A tyrosine in the middle of a short strand marks the binding site on this target, a DNA-binding response regulator from Hypericibacter. The starting minibinder pairs one of its own strands with that strand and lays a helix alongside. All structures and outcomes here are computed, so any change in binding is a prediction rather than a measurement.

Target sequence: MAIPPATVLIADDHPLFRAALADLIQRTPEFQLVGAVEALEPAVTLLAAQPCDLALLDLRMPGMTDLSVLGTIRTRYPDTKLALISGNLDSDAVAGGLRNGIVGFLPKSFDPPVILAAIRLILSGAIYVPHELAAFASDAAAPASPAGNGIEPTPLTEREHEILTMMVAGSSHKEIARSLDLAEITIKLHAQRIVKKLGVRNRAAAIAKAVRDRLVEPPL

Starting binder: MSLRERFRRLSRRHRPRLRRIFEDLVELRSYFRGREDEEPEVFKRDDDGNLWLIELRYFRDERGRRRYRLVLSDVRYGDRRREFEYVE

In silico complex, binder last:
Amino acid sequence: MAIPPATVLIADDHPLFRAALADLIQRTPEFQLVGAVEALEPAVTLLAAQPCDLALLDLRMPGMTDLSVLGTIRTRYPDTKLALISGNLDSDAVAGGLRNGIVGFLPKSFDPPVILAAIRLILSGAIYVPHELAAFASDAAAPASPAGNGIEPTPLTEREHEILTMMVAGSSHKEIARSLDLAEITIKLHAQRIVKKLGVRNRAAAIAKAVRDRLVEPPL
Amino acid sequence: MSLRERFRRLSRRHRPRLRRIFEDLVELRSYFRGREDEEPEVFKRDDDGNLWLIELRYFRDERGRRRYRLVLSDVRYGDRRREFEYVE
């Protein structure tokens, strides 16, 4: 059974990339390019005139002053999925994007077949996050705390203490996940939360701080 | 609502989309053959806004045929995950 092509809008101020991505979409029979524009304002104008299934938006283009503007677009055009495609994705973009209803985070370094496969996943209702940034998705999943206003308290939860203890003992995320009967990605997300709460940069620094400050019982 | 009940609601109400996600994820993974450490992480929101990690796992059925299933894990609270076998 033939399915109507999914409609795609592109907004990116990098002319060679915009043209290459537009050509890729136009050559793909399951997609239909609605427009390729260089800034957010003309993209919104196109959405108002012709709603689409997916908008691929550059993180660094005119009008992209703050990710909350994308939340406004999501509210106005709830049938349009929004995804970021950028050379400069980081943890704030992923966390902030997910809170504003963004459902895809695509590095510009992807090969064309991978871009197309990611678009298909997003259109199927999945949320696509690059491997190295997935740990920051948990920040977006947590509800806003009125008392914290986005500031997390320093104390670790009981589960976080448990995980940090195993990290100090040298357990890998896979080993911790098996021990606690949790998915490995869940352990990665907890570890990232521990790192943030301890105010350090990475796992090794969290372990060093935990030992130095005696936050957990040392092995032996 | 319990984690098990939330999972059942997700699978029932979103079953056609989960099937499509399964098919698209199988295709996506084919482009990372030999580079599995670089595979993206894929999530789904349920109707209440909770994130579920979606994993594609391999197994062999009772006849020895290769099968894949989706495993969905609630990442928000670190609760015990439940495996969900997506029947094709």

Each round makes one substitution in the binder and compares the result with the parent sequence, the best design up to that point.

## Round 1: Asp24

What does D24N do in the binder's first helix? It ranks higher and becomes the parent sequence. Like the aspartate, Asn24 lies against target Arg120 and Leu121 and hydrogen-bonds to Ser124, but it also bonds to the backbone of Arg120. An amide can donate a hydrogen bond where a carboxylate cannot, which may outweigh the contacts lost elsewhere with target Ile185 and Leu189.

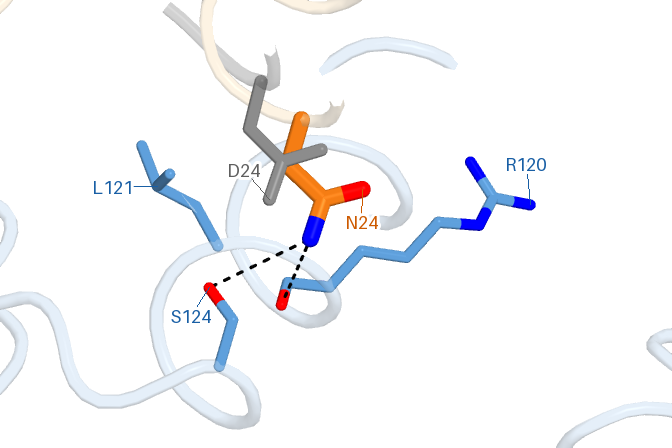
D24N, with the old side chain in gray, the new one in orange, and target Arg120, Leu121 and Ser124 in blue. Dashes in these pictures mark polar contacts in a single prediction; the description keeps to bonds found in a majority of the models.

## Round 2: Arg81

Does R81E, a charge reversal in the binder's fourth strand, matter? The ranking holds level, and the parent sequence stays. Neither side chain touches the target consistently, and the packing gained elsewhere, on target Ala134 and Ile185, brings no evident benefit.

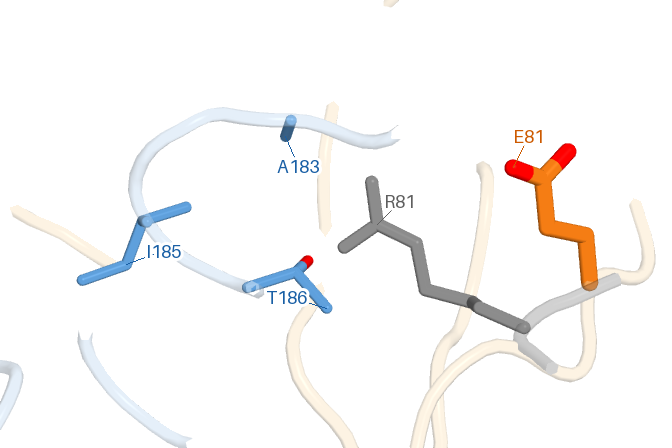
R81E near target Ala183, Ile185 and Thr186.

## Round 3: Val75

How does V75F fare in a binder loop? It ranks about the same and is not kept. Valine only grazes target Ser138, whereas the larger ring rests on both Ser138 and Leu189. There seems to be room for bulk here, but no reward for it.

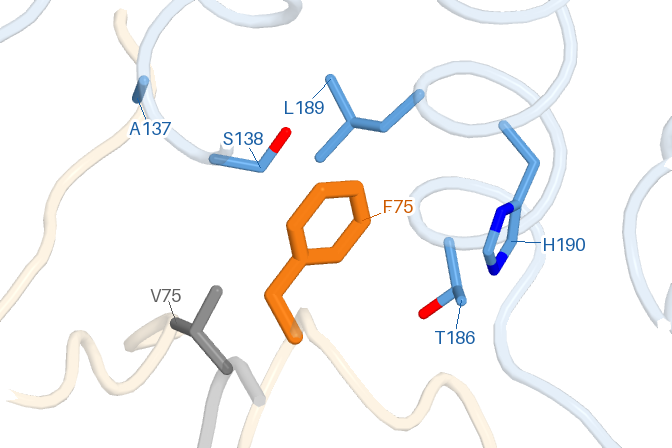
V75F with target Ala137, Ser138, Thr186, Leu189 and His190.

## Round 4: Glu27

What follows from E27K in the first helix? The design ranks lower and is dropped. Glu27 forms a salt bridge with target Arg120, while lysine finds no lasting partner. The binder shifts, and its Asn24 loses the bond to the Arg120 backbone. Repulsion between lysine and arginine is a plausible cause.

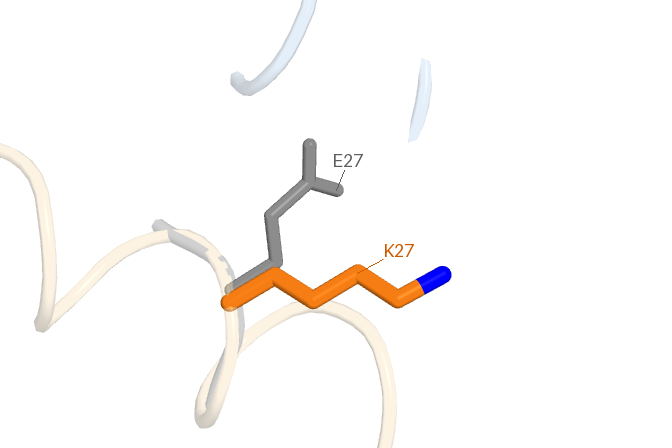
E27K, with the parent binder laid onto the new pose and no target residue close enough to draw.

## Round 5: Tyr31

What happens when Y31F removes a hydroxyl from the same helix? The ranking is essentially unchanged, so tyrosine stays. Both rings lie on target Pro113, Val114 and Ala117, a nonpolar patch where the hydroxyl appears to add little.

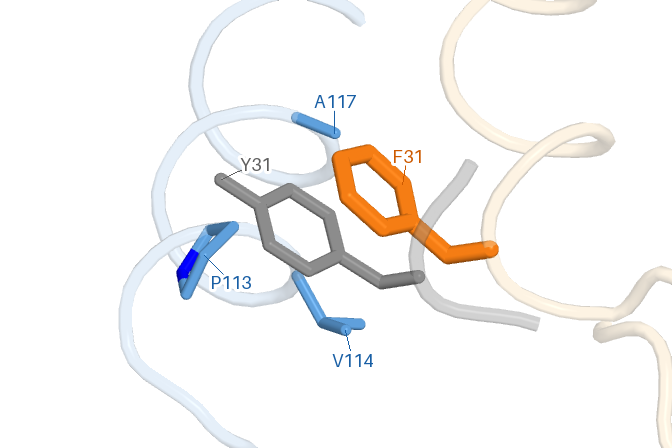
Y31F beside target Pro113, Val114 and Ala117.

## Round 6: Gly78

Where does G78P, in a binder loop, place the design? It ranks higher, and this becomes the new parent sequence. Glycine makes a backbone hydrogen bond to target Thr186; proline instead sets its ring against Thr186 and His190. Binder Glu41, Phe43 and Val75 gain packing on target Ile185, Ala134 and Leu189 respectively, while binder Arg45 leaves target Ile127. The added nonpolar surface and a stiffer loop may both help.

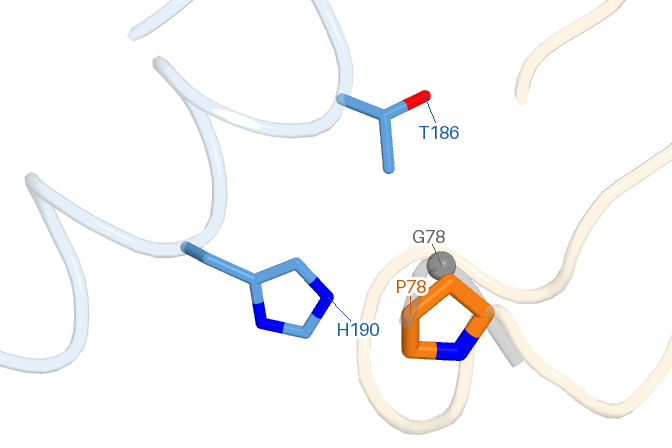
G78P next to target Thr186 and His190.

## Round 7: Arg81

How does R81E do with Pro78 in place? This time it ranks lower and is discarded. Arginine brushes target Leu182 and glutamate brushes Thr186, contacts too faint to explain the result. A substitution that is neutral in one parent sequence need not be neutral in the next.

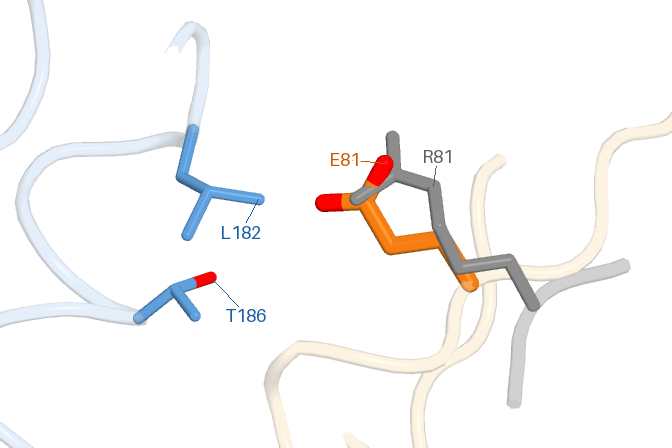
R81E near target Leu182 and Thr186.

## Round 8: Glu83

What about E83R, farther along the fourth strand? The variant ranks lower, so Glu83 remains. Neither residue has a persistent contact with the target. However, binder Val75, Arg76 and Pro78 lose their packing on target Ser138, Ala141 and Thr186 respectively, even as binder Arg45 regains target Ile127. The effect may be indirect, passing through that loop.

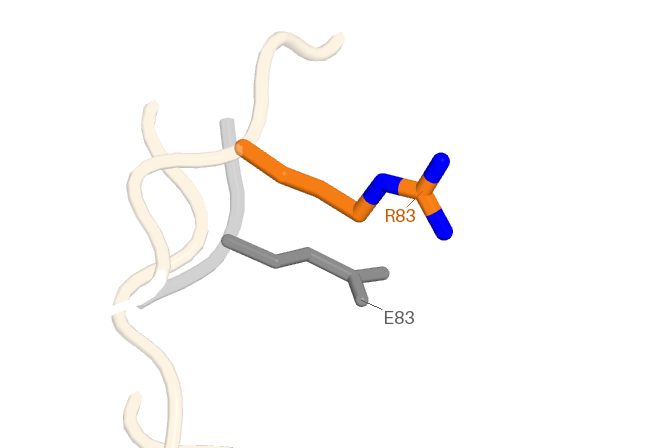
E83R, with no target residue near enough to show.

## Round 9: Asp37

Does D37G, in the loop after the first helix, change anything? It ranks level with the parent sequence and is not adopted. The hydrogen bond to target His131 comes from the binder's backbone, so glycine makes it too. Elsewhere, binder Arg76 comes to lie against target Arg193.

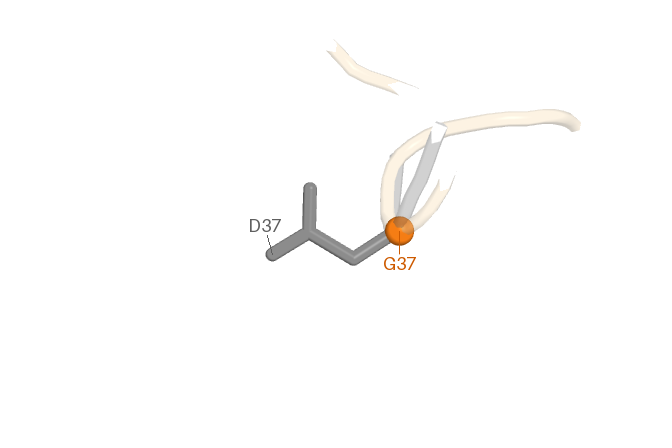
D37G, with no target residue within drawing range.

## Round 10: Phe32

How does F32M compare in the first helix? The two rank alike, and phenylalanine is retained. Flexible, nonpolar methionine takes over the ring's contact with target Val114. Binder Tyr31 loses touch with Val114 and binder Asp37 loses its bond to target His131, at no apparent cost.

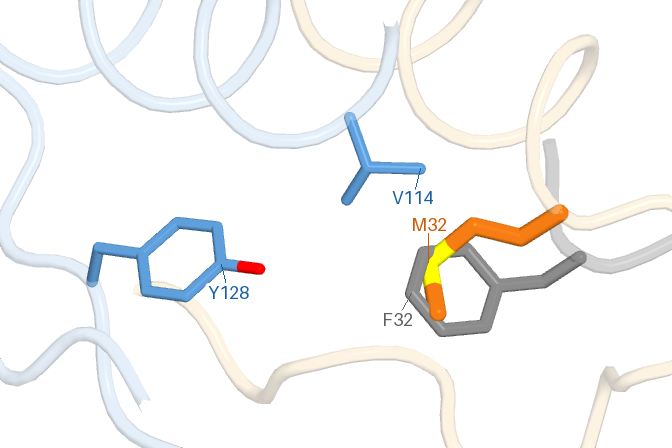
F32M with target Val114 and Tyr128.

## Round 11: Leu51

What does L51M do in the binder's second strand? It leaves the ranking about where it is and goes no further. Leucine covers target Ala137 and Ala141, while methionine keeps only Ala141. Either nonpolar side chain seems adequate against these small residues.

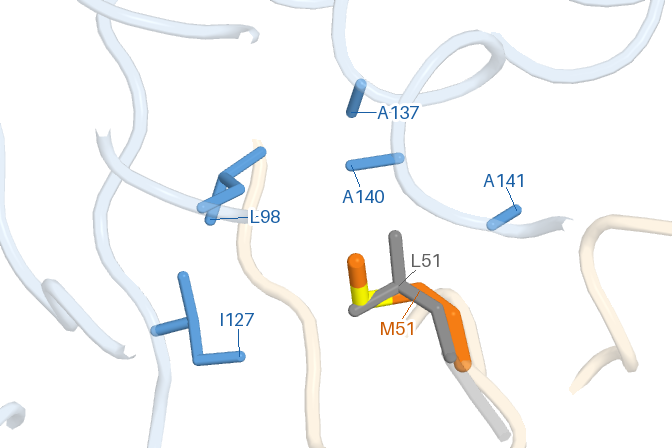
L51M among target Leu98, Ile127, Ala137, Ala140 and Ala141.

## Round 12: Glu27

How does E27Y, an aromatic in place of an acid, turn out? It ranks about the same, so glutamate stays. The salt bridge to target Arg120 gives way to ring packing on Pro113 and Ala117. Binder Ile21 gains target Leu121, and binder Tyr31 bonds to target Asp111. Meanwhile binder Asn24 loses its hydrogen bonds and binder Leu28 leaves target Tyr128.

The new contacts may offset the losses. Read with E27K, this suggests that the salt bridge is replaceable but a positive charge is unwelcome.

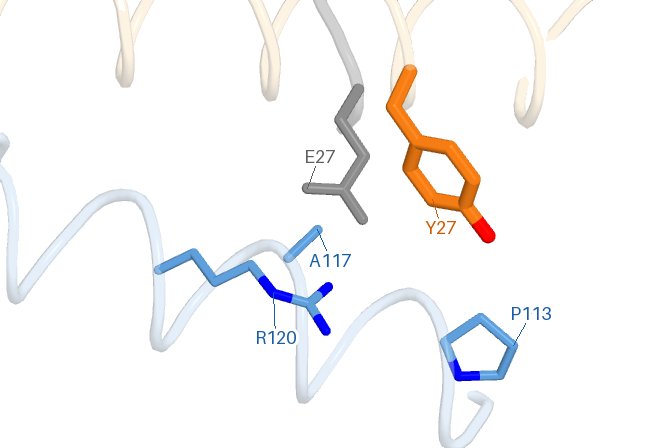
E27Y beside target Pro113, Ala117 and Arg120.

## Round 13: Arg20

Does R20T, earlier in the first helix, move the ranking? Not appreciably, and it is set aside. Arginine only skims target Ser124, and the shorter threonine sits more firmly against it. Neither the charge nor the closer fit seems to count for much.

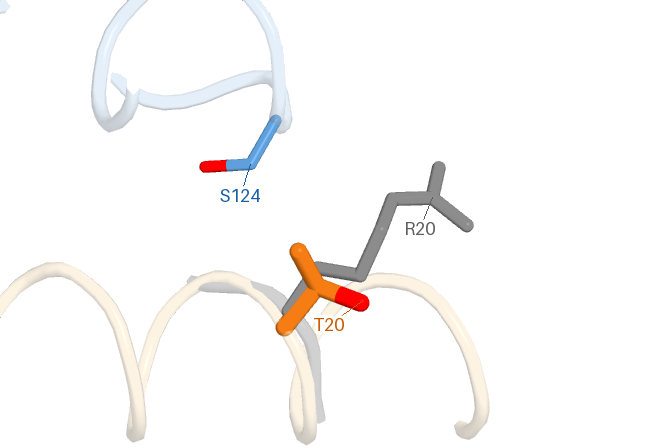
R20T next to target Ser124.

## Round 14: Val42

What comes of V42E in the binder's first strand? It ranks far lower and is rejected. Valine rests on target Leu121, between binder Glu41 and Phe43, whose backbones pair with the target's strand. With glutamate, no reliable bound arrangement is predicted, so its contacts cannot be described. Burying a charge in this nonpolar spot probably disrupts the interface.

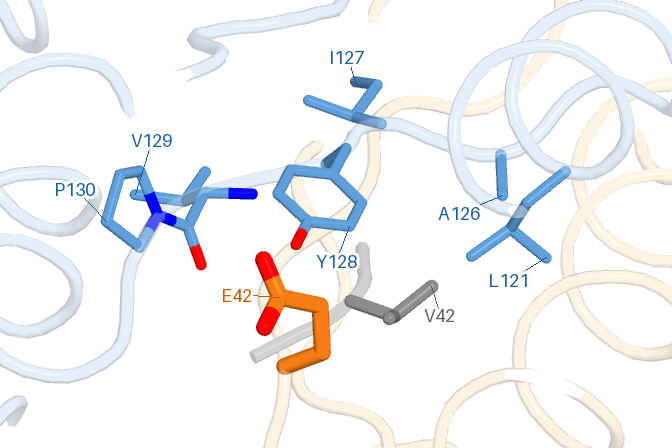
V42E laid onto the parent's pose, with target Leu121, Ala126, Ile127, Tyr128, Val129 and Pro130.

## Round 15: Phe32

Where does F32I land? It ranks lower than the parent sequence, which is kept. Isoleucine hardly reaches target Val114, which both phenylalanine and methionine cover. The binder's Tyr31 and Asp37 lose the same contacts as with F32M, but now its Val42 also leaves target Leu121. Binder Leu28 gains Leu121, and binder Glu41 gains target His131. A shorter, β-branched side chain may lack the reach needed here.

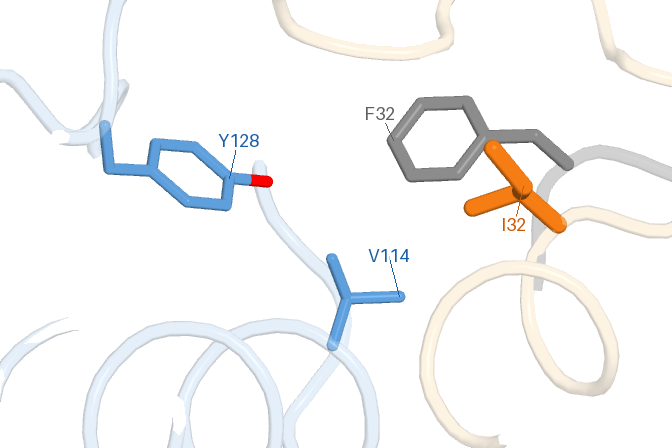
F32I with target Val114 and Tyr128.

## Round 16: Tyr31

What is the effect of Y31A, which removes the whole ring? The design ranks much as before and is not carried forward. Alanine keeps target Val114 but gives up Pro113 and Ala117, and binder Asp37 loses its bond to target His131. In possible compensation, binder Arg35 forms a salt bridge with target Asp111, and binder Glu27 settles against target Arg120.

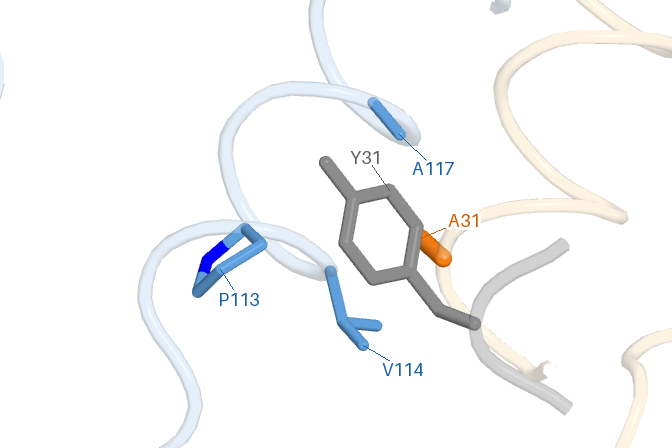
Y31A beside target Pro113, Val114 and Ala117.

## Round 17: Lys44

How does K44M fare in the first strand? It ranks on a par with the parent sequence, and lysine stays. Both side chains make only glancing contact with target Gly125 and Ile127, which may be why the charge matters little. Binder Arg17 and Ile21 gain contacts with Gly125, while binder Pro78 loses target Thr186.

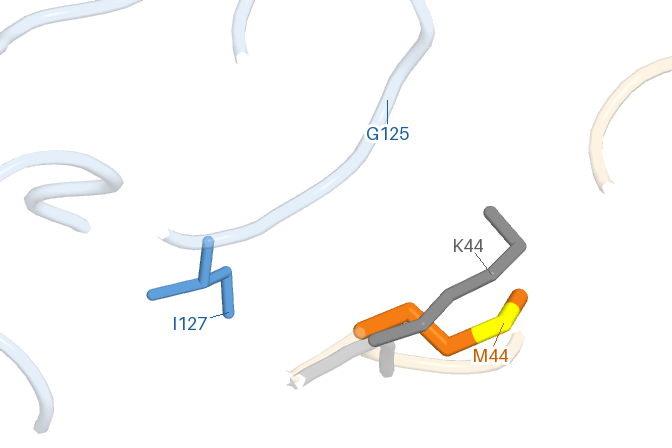
K44M near target Gly125 and Ile127.

## What the target wants

The best design overall carries D24N and G78P. It ranks higher than the starting binder, and its interface is predicted with confidence.

Final binder: MSLRERFRRLSRRHRPRLRRIFENLVELRSYFRGREDEEPEVFKRDDDGNLWLIELRYFRDERGRRRYRLVLSDVRYPDRRREFEYVE

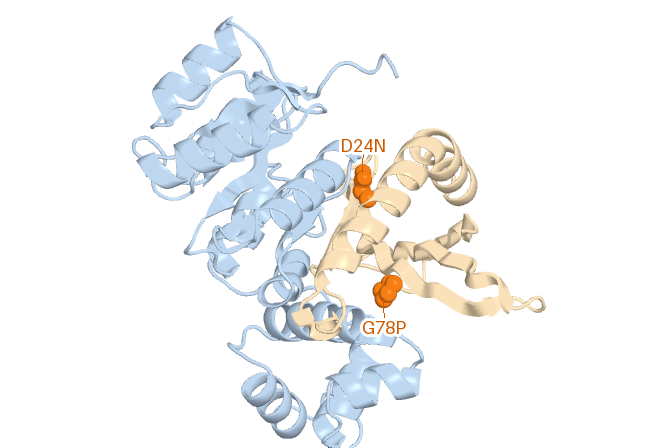
The final complex, with the target in pale blue, the binder in pale orange, and the side chains that differ from the start as orange spheres.

The predicted interface centers on paired strands, with the backbones of binder Glu41 and Phe43 bonding to target Val129 and Ile127. Phe43 also covers a nonpolar patch that includes target Ala134, Ala137 and Leu189, although no round tests it. Between them, the predictions favor nonpolar Val42 against target Leu121.

Along the binder's helix, they favor an amide at 24 for target Arg120 and Ser124, glutamate or tyrosine at 27, and a long nonpolar side chain at 32 to reach target Val114. In the loop, they favor proline at 78 against target Thr186 and His190. Binder positions 20, 31, 37, 44, 51 and 75 tolerate the substitutions tried.

The predictions argue most strongly against glutamate at binder position 42. They also disfavor lysine at 27, isoleucine at 32 and, with Pro78 present, charge reversals at 81 and 83, even though those positions have little or no contact with the target.